# Nanobody substitutions at the interface with Csm2

The target is the CRISPR system Cms protein Csm2 from Pseudothermotoga.

Target sequence: MGGVLMGDNKDARQQQTRGNNNLQENFKAVVRLIEQNEVNYDQLHELAEKIAKDLKLNSTKIRKFYNFAKKIKTMKRLGQEVDLKRDLNRFIAILLYDAGREEDKKKKPIMEEFAEGMRQIAEKVKIHSKLEYAYDVFVDFFEALVAYHRYYQAVKKENEREGSER

Starting nanobody, numbered sequentially rather than by an antibody scheme: QVQLQESGGGLVQAGGSLRLSCAASGSDISRHAVTWYRQAPGKQREWVATMFRSGLLLYASSVEGRFTLSRDNAKNTVYLQMNSLKPEDTAVYYCNLDRGPDDYWGQGTQVTVSS

The predicted pose of the binder on its target:
Amino acid sequence: MGGVLMGDNKDARQQQTRGNNNLQENFKAVVRLIEQNEVNYDQLHELAEKIAKDLKLNSTKIRKFYNFAKKIKTMKRLGQEVDLKRDLNRFIAILLYDAGREEDKKKKPIMEEFAEGMRQIAEKVKIHSKLEYAYDVFVDFFEALVAYHRYYQAVKKENEREGSER
Amino acid sequence: QVQLQESGGGLVQAGGSLRLSCAASGSDISRHAVTWYRQAPGKQREWVATMFRSGLLLYASSVEGRFTLSRDNAKNTVYLQMNSLKPEDTAVYYCNLDRGPDDYWGQGTQVTVSS
């Protein structure tokens, strides 16, 4: 049924992962948006969607870091004592630790790319003059990223099923 | 039946200018992200610039300041104005319409920049 399609030729146009001029530029655009006093949420969501579509990290890994960020927001909403800068430093540390221990040569650059992009965003949030607002924007971006990523993973599985039959 | 048609390529001297067009039919171009890519012989396809549906514009560092995106909604067309062209800009330029799960591509237009 198709012992022919495993060649590298099929994905030459789609294999742009090292250095990832496009993906890192999208992360940098998120940083620029968060610097603003009033963030354009249409632009924020559009960037989250594009990043999610291009990001090759599995959804379990992305959700792990999202859950960390959301837990901090939930604790704050419930009136618990929260130090956002300290918790963002912990987020960055856990992110870099996870990237540093990845040993699979194909997965490591993917995780490092995600970690660097998210670190740049978190660092900008930490120094924002409206820290609580910026943190809420950061969580909103992350939530959109997770949602779009799950959507495009589901679409990818559907296309692979249809492709196998053809 | 979404179709994209690139035009405006050609041969130009270094330092010159060209304007590429990406005309869409079967879809409202203003409702989707439109991206320009380019591919030189023997090289991987390279991202050049994106116009998001929100109006956000992003450019690759190699072209920022020299290339400008614009859109004419009445003509359902996105433009890439290319100024201060260099020999390393020589490539086939493709536009891509990102309709979420489905991507559509034009046929490409050749840009050749001579020394």
């Amino acid at each position: 049924m198709g012992g022919v399609l495993m060649g590298d030729n099929k994905d030459a146009r789609q294999q742009q992962t090292r250095g990832n001029n496009n993906l890192q530029e999208n992360f940098k655009a998120v940083v620029r948006l968060i610097e603003q006093n009033e963030v354009n949420y249409d632009q924020l969501h559009e960037l989250a969607e594009k990043i999610a579509k291009d990001l090759k990290l599995n959804s379990t890994k992305i959700r792990k870091f999202y859950n960390f960020a959301k837990k901090i927001k939930t604790m704050k909403r419930l009136g618990q004592e929260v130090d956002l800068k300290r918790d963002l430093n912990r987020f960055i540390a856990i992110l870099l630790y996870d990237a540093g221990r990845e040993e699979d040569k194909k997965k490591k650059p993917i995780m490092e790319e995600f970690a660097e992009g998210m670190r740049q965003i978190a660092e900008k949030v930490k120094i924002h003059s409206k820290l609580e607002y910026a943190y809420d924007v950061f969580v909103d971006f992350f939530e959109a990223l997770v949602a779009y990523h799950r959507y495009y993973q589901a679409v990818k599985k559907e296309n692979e099923r249809e492709g196998s039959e053809r | 039946q979404v179709q994209l048609q690139e035009s405006g390529g050609g041969l130009v001297q270094a330092g010159g200018s060209l304007r590429l067009s990406c005309a869409a039919s079967g879809s409202d171009i203003s409702r989707h992200a439109v991206t320009w890519y380019r591919q030189a012989p023997g090289k991987q396809r390279e991202w050049v610039a994106t116009m998001f549906r929100s109006g956000l514009l992003l450019y690759a560092s190699s072209v920022e300041g020299r290339f400008t995106l614009s859109r004419d909604n009445a003509k359902n067309t996105v433009y890439l104005q290319m100024n201060s062209l260099k020999p390393e800009d020589t490539a086939v330029y493709y536009c891509n319409l990102d309709r979420g799960p489905d991507d559509y591509w034009g046929q490409g237009t050749q840009v050749t920049v001579s020394s």

All structures and outcomes here are computed, so each verdict reflects a prediction and not a laboratory measurement.

## The CDR2 and CDR3 loops

Mutant 1 carries p.Leu58Arg in CDR2 of the starting nanobody, the initial reference, where the leucine rests against target Ala29. It is predicted to bind worse, and no reliable binding mode emerges. A long cation probably suits this small hydrophobic spot poorly, especially with target Arg32 nearby.

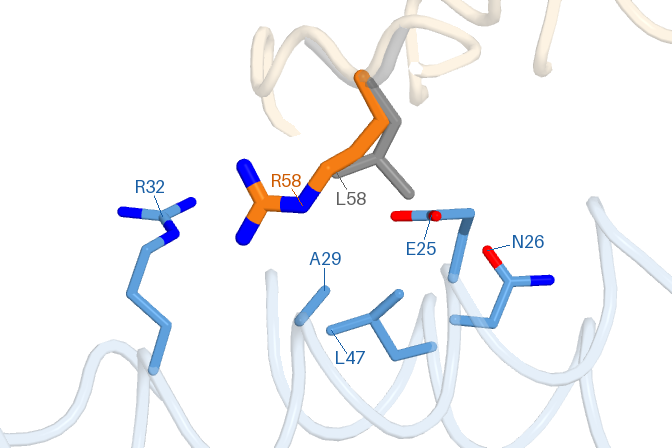
p.Leu58Arg overlaid on the reference pose near target Ala29 and Arg32, with the old side chain gray, the new one orange and target residues blue. Here and below, any dashes link polar atoms that lie close in one sampled model; some don't hold up in repeat predictions, and the text doesn't count them.

In mutant 2, p.Pro101Gly replaces a CDR3 proline that contacts target Val155. The predicted effect is neutral, and the reference is unchanged. The pose shifts and the glycine only grazes target Tyr152, Val155 and Asn159, suggesting that the proline ring contributes little here.

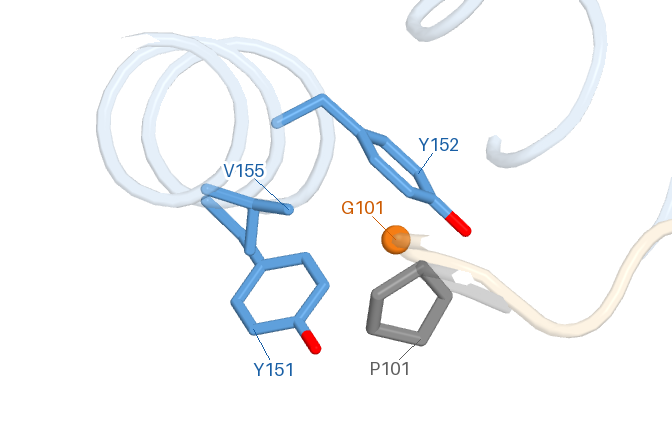
p.Pro101Gly beside target Tyr151, Tyr152 and Val155.

Mutant 3, p.Leu56Phe + p.Leu58Glu, alters the leucine lying against target Gln43 and Leu47 together with the one on Ala29. It ranks far lower, and its placement is uncertain. The ring may crowd its site, or the carboxylate may be ill suited to a nonpolar contact; the two effects cannot be separated.

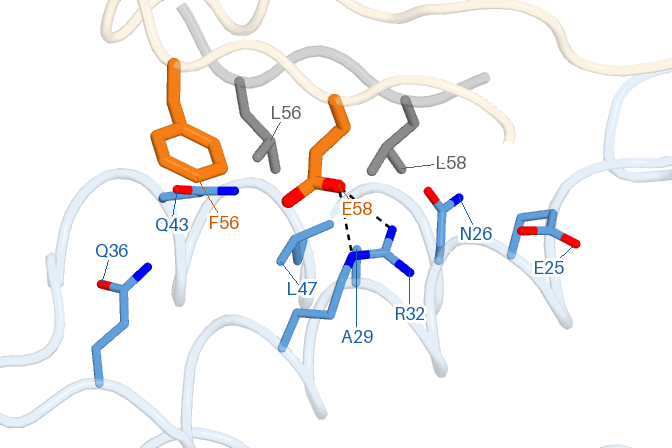
p.Leu56Phe + p.Leu58Glu with target Ala29, Gln43, Leu47 and their neighbors.

Mutant 4 is p.Arg53Tyr + p.Asp98Gln. Binder Arg53 forms salt bridges with target Glu46 and Glu49, and also meets Glu46 through packing and a backbone hydrogen bond, while binder Asp98 pairs with target Lys50 and Lys53. The predicted effect is strongly negative, with no dependable pose. Both substitutions remove a charge complementary to the target, and either could be responsible.

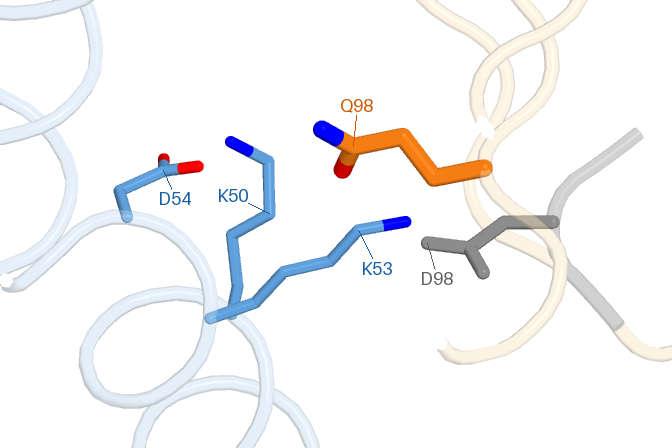
The p.Asp98Gln substitution near target Lys50, Lys53 and Asp54.

Mutant 5 introduces p.Gly100Asn, at a CDR3 residue that makes a backbone hydrogen bond to target Lys53. It ranks lower. The complex is too uncertain to assign new contacts, so the cause remains open.

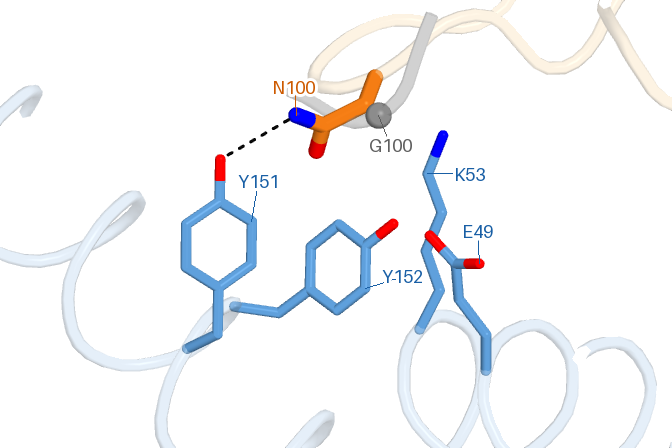
p.Gly100Asn among target Glu49, Lys53, Tyr151 and Tyr152.

In mutant 6, p.Phe52Val replaces the CDR2 ring that lies across target Glu46, Leu47 and Lys50. This mutant is predicted to bind far worse and has no well-defined pose. Valine is presumably too short to cover the leucine and the aliphatic stems of the charged residues.

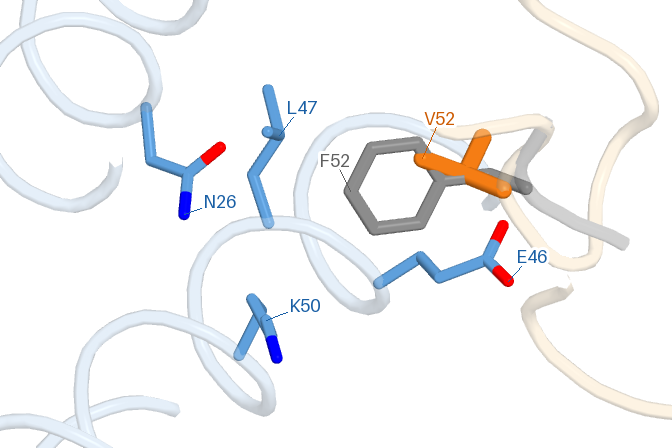
p.Phe52Val overlaid on the reference pose, with target Asn26, Glu46, Leu47 and Lys50.

## Polar contacts around target Glu46 and Lys53

Mutant 7 carries p.Ser54Glu. The serine sits against target Asp42 and Gln43 and hydrogen-bonds to Glu46 through both backbone and side chain. The mutant ranks far lower, without a credible placement. A larger, negative side chain between target Asp42 and Glu46 would plausibly be both crowded and repelled.

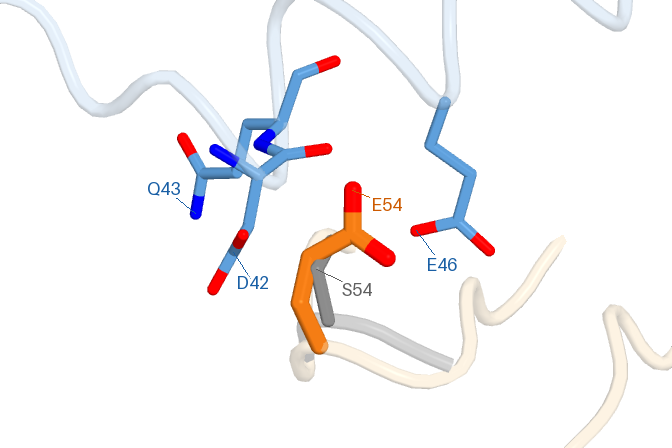
p.Ser54Glu overlaid on the reference pose beside target Asp42, Gln43 and Glu46.

In mutant 8, p.Asp103Gly removes a CDR3 carboxylate that pairs with target Lys53. The predicted effect is strongly negative, and the pose is unresolved. Loss of the salt bridge is a likely cause, although glycine could also loosen the loop.

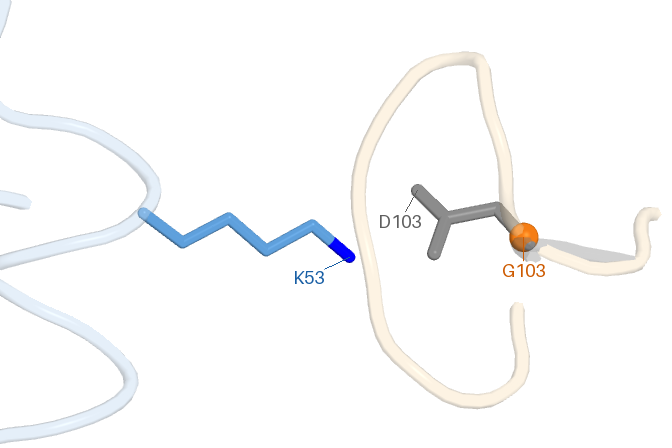
p.Asp103Gly overlaid on the reference pose next to target Lys53.

Mutant 9, p.Ser54Ala, removes the hydroxyl from the serine that contacts target Asp42, Gln43 and Glu46. It is predicted to bind better and becomes the reference. In a shifted pose, the alanine keeps the packing and the backbone hydrogen bond to Glu46, and gains a backbone hydrogen bond to Gln43. The hydroxyl thus appears dispensable, and a compact side chain may let the loop settle more favorably against the helix.

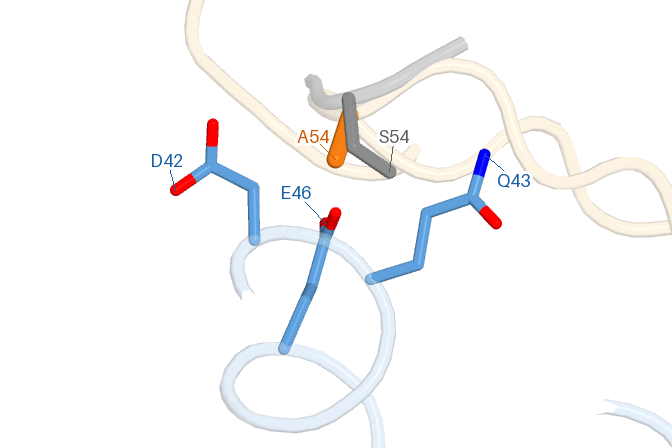
p.Ser54Ala with target Asp42, Gln43 and Glu46.

## Binder Leu56 and other loop positions

Mutant 10 adds p.Leu56Ile + p.Asn96Ser to the Ala54 reference. The leucine touches target Gln43 and Leu47, whereas the CDR3 asparagine has no persistent target contact. The mutant ranks far lower and cannot be placed reliably. Isoleucine branches closer to the backbone and may fit poorly, but an indirect effect of Ser96 on CDR3 shape is also possible.

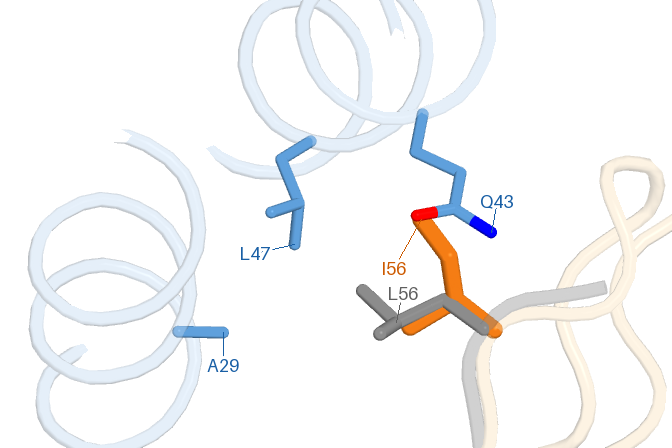
The p.Leu56Ile substitution overlaid on the reference pose near target Ala29, Gln43 and Leu47.

Mutant 11, p.Leu56Pro + p.Asp98Ser, changes the same leucine and the aspartate paired with target Lys50 and Lys53. It is predicted to bind far worse, with an indeterminate pose. Proline may distort CDR2, and serine cannot form salt bridges; their individual costs are unknown.

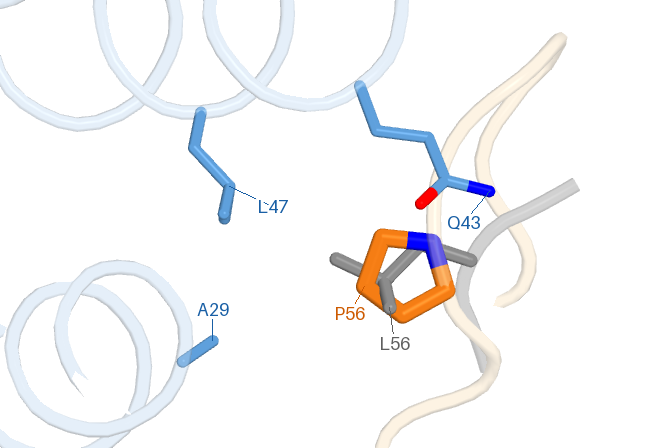
The p.Leu56Pro substitution overlaid on the reference pose near target Ala29, Gln43 and Leu47.

Mutant 12 combines p.Phe52Tyr + p.Leu56Asn, at the ring on target Glu46, Leu47 and Lys50 and the leucine on Gln43 and Leu47. The predicted effect is negative. The pose shifts, and Tyr52 retains the ring's contacts while reaching target Ala29 and hydrogen-bonding to Asn26. Binder Ala33 gains contact with target Lys50, but Asn56 touches only Gln43, and Ala54 loses its backbone bond to that residue. Reduced hydrophobic packing at position 56 may outweigh the gains, although neither substitution is tested alone.

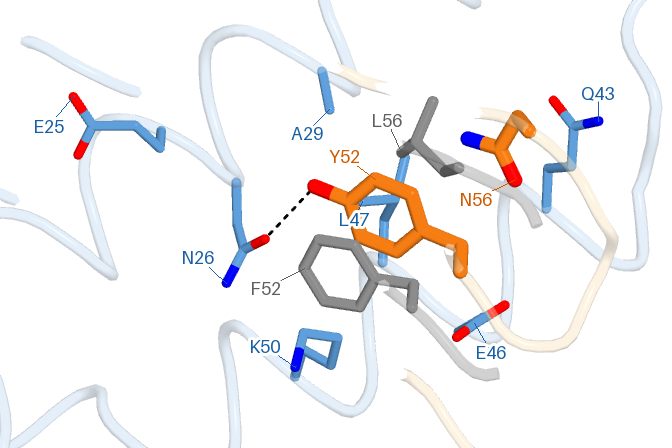
p.Phe52Tyr + p.Leu56Asn with target Asn26, Ala29, Gln43, Leu47 and surrounding residues.

## Binder positions 52 and 100 and their surroundings

Mutant 13 is p.Asp98Asn + p.Gly100Arg, affecting the salt bridges to target Lys50 and Lys53 and the glycine whose backbone bonds to Lys53. It ranks far lower and yields no trustworthy pose. Together the substitutions make CDR3 more positive opposite these lysines, which is probably unfavorable.

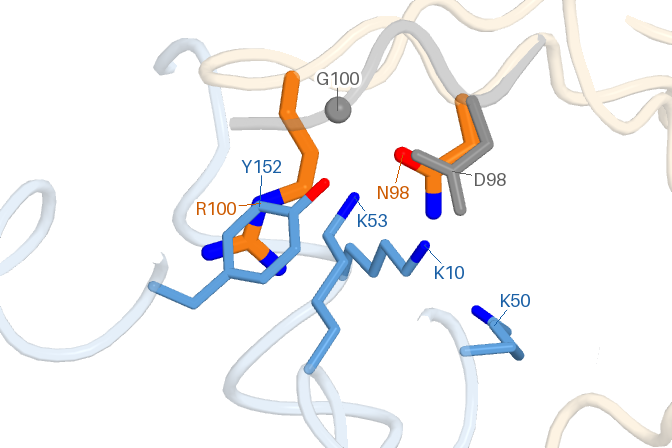
p.Asp98Asn + p.Gly100Arg overlaid on the reference pose near target Lys10, Lys50, Lys53 and Tyr152.

Mutant 14, p.Phe52Tyr + p.Gly100Tyr, again changes the ring on target Glu46, Leu47 and Lys50, along with the glycine bonded to Lys53. It is predicted to bind far better and becomes the reference. Tyr52 again adds the hydrogen bond to target Asn26 and the contact with Ala29, while Tyr100 trades the backbone bond for packing against target Arg18, Lys53 and Tyr152.

As the pose shifts, binder Leu56 exchanges target Leu47 for Ala29, and binder Leu58 gains target Glu25 and Arg32. Binder Trp47 loses target Asn22, and binder Arg53 loses its salt bridge to Glu46. The benefit plausibly comes from broader packing, since aromatic rings lie well against long basic side chains and other rings, but it cannot be assigned to either tyrosine alone.

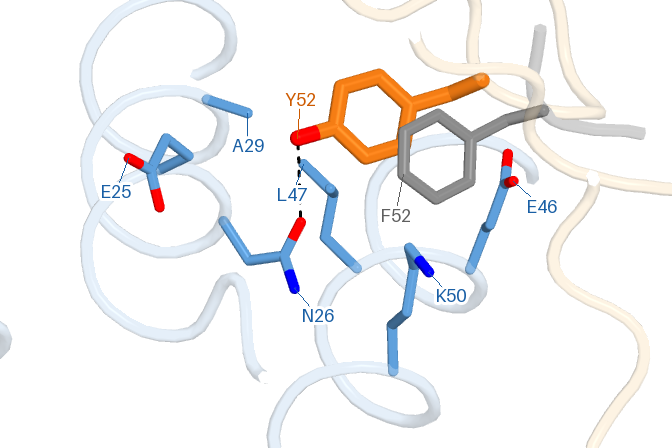
The p.Phe52Tyr substitution with target Glu25, Asn26, Ala29, Glu46, Leu47 and Lys50.

Mutant 15 applies p.Tyr52Gln + p.Tyr104Asn to this reference. Binder Tyr52 spans target Asn26, Ala29, Glu46, Leu47 and Lys50, and binder Tyr104 rests on Gln15. The predicted effect is strongly negative, leaving the placement in doubt. Amides can form hydrogen bonds but lack a ring's broad surface, so lost packing at either site may explain the result.

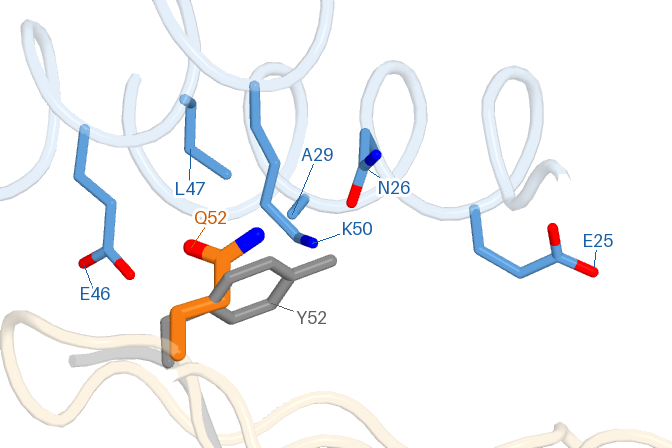
The p.Tyr52Gln substitution overlaid on the reference pose, with target Asn26, Ala29, Leu47, Lys50 and their neighbors.

Mutant 16 carries p.Ala54Glu + p.Leu58Arg. The alanine contacts target Asp42, Gln43 and Glu46, and the leucine now lies against Glu25, Lys28, Ala29 and Arg32. The mutant ranks far lower, with no convincing pose. Each new residue was also unfavorable alone in the starting design, and both probably bring charge too close to like charges on the target.

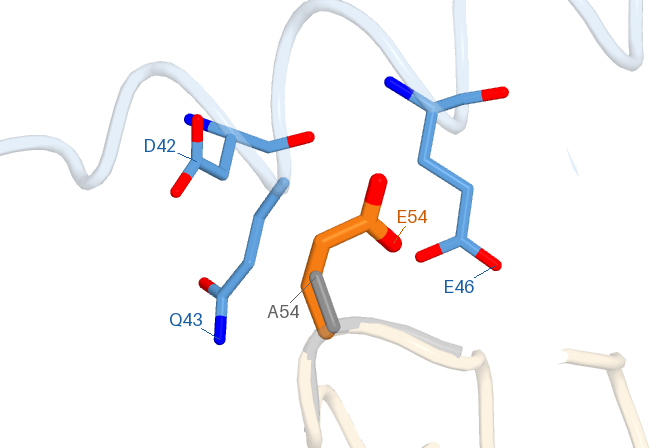
The p.Ala54Glu substitution overlaid on the reference pose beside target Asp42, Gln43 and Glu46.

## The interface as a whole

The best design is mutant 14, which carries p.Phe52Tyr + p.Ser54Ala + p.Gly100Tyr. It ranks far higher than the starting nanobody, and its interface is predicted with confidence.

Final sequence: QVQLQESGGGLVQAGGSLRLSCAASGSDISRHAVTWYRQAPGKQREWVATMYRAGLLLYASSVEGRFTLSRDNAKNTVYLQMNSLKPEDTAVYYCNLDRYPDDYWGQGTQVTVSS

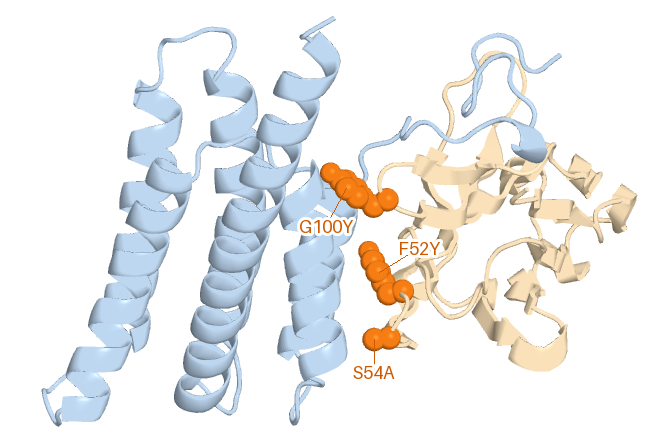
The final complex, with the target pale blue, the binder pale orange and side chains that differ from the start shown as orange spheres.

The predictions favor a CDR2 that fits closely against the target's helices. This means an aromatic ring at binder position 52 over target Leu47 and Lys50, a small uncharged residue at 54, and leucines at 56 and 58 around target Ala29. Alanine is preferred to serine at 54, and tyrosine at 52 is favored in combination with tyrosine at 100, which covers target Arg18, Lys53 and Tyr152.

They also favor keeping complementary charges. In the final model, binder Arg53 pairs with target Glu49, and binder Asp98 with target Arg18 and Lys50. Asp103 is worth retaining too, although its original salt bridge is not among the final contacts. The framework adds support, with binder Tyr37 hydrogen-bonding to target Asn20 and Asn22, Trp47 resting on target Glu25, and Glu64 pairing with target Arg32.

Single substitutions argue against valine at binder position 52, glutamate at 54, arginine at 58, asparagine at 100 and glycine at 103. Replacing Arg53, Leu56 or Asp98, or making CDR3 more positive opposite the target's lysines, also appears unfavorable, though that evidence comes mainly from paired substitutions.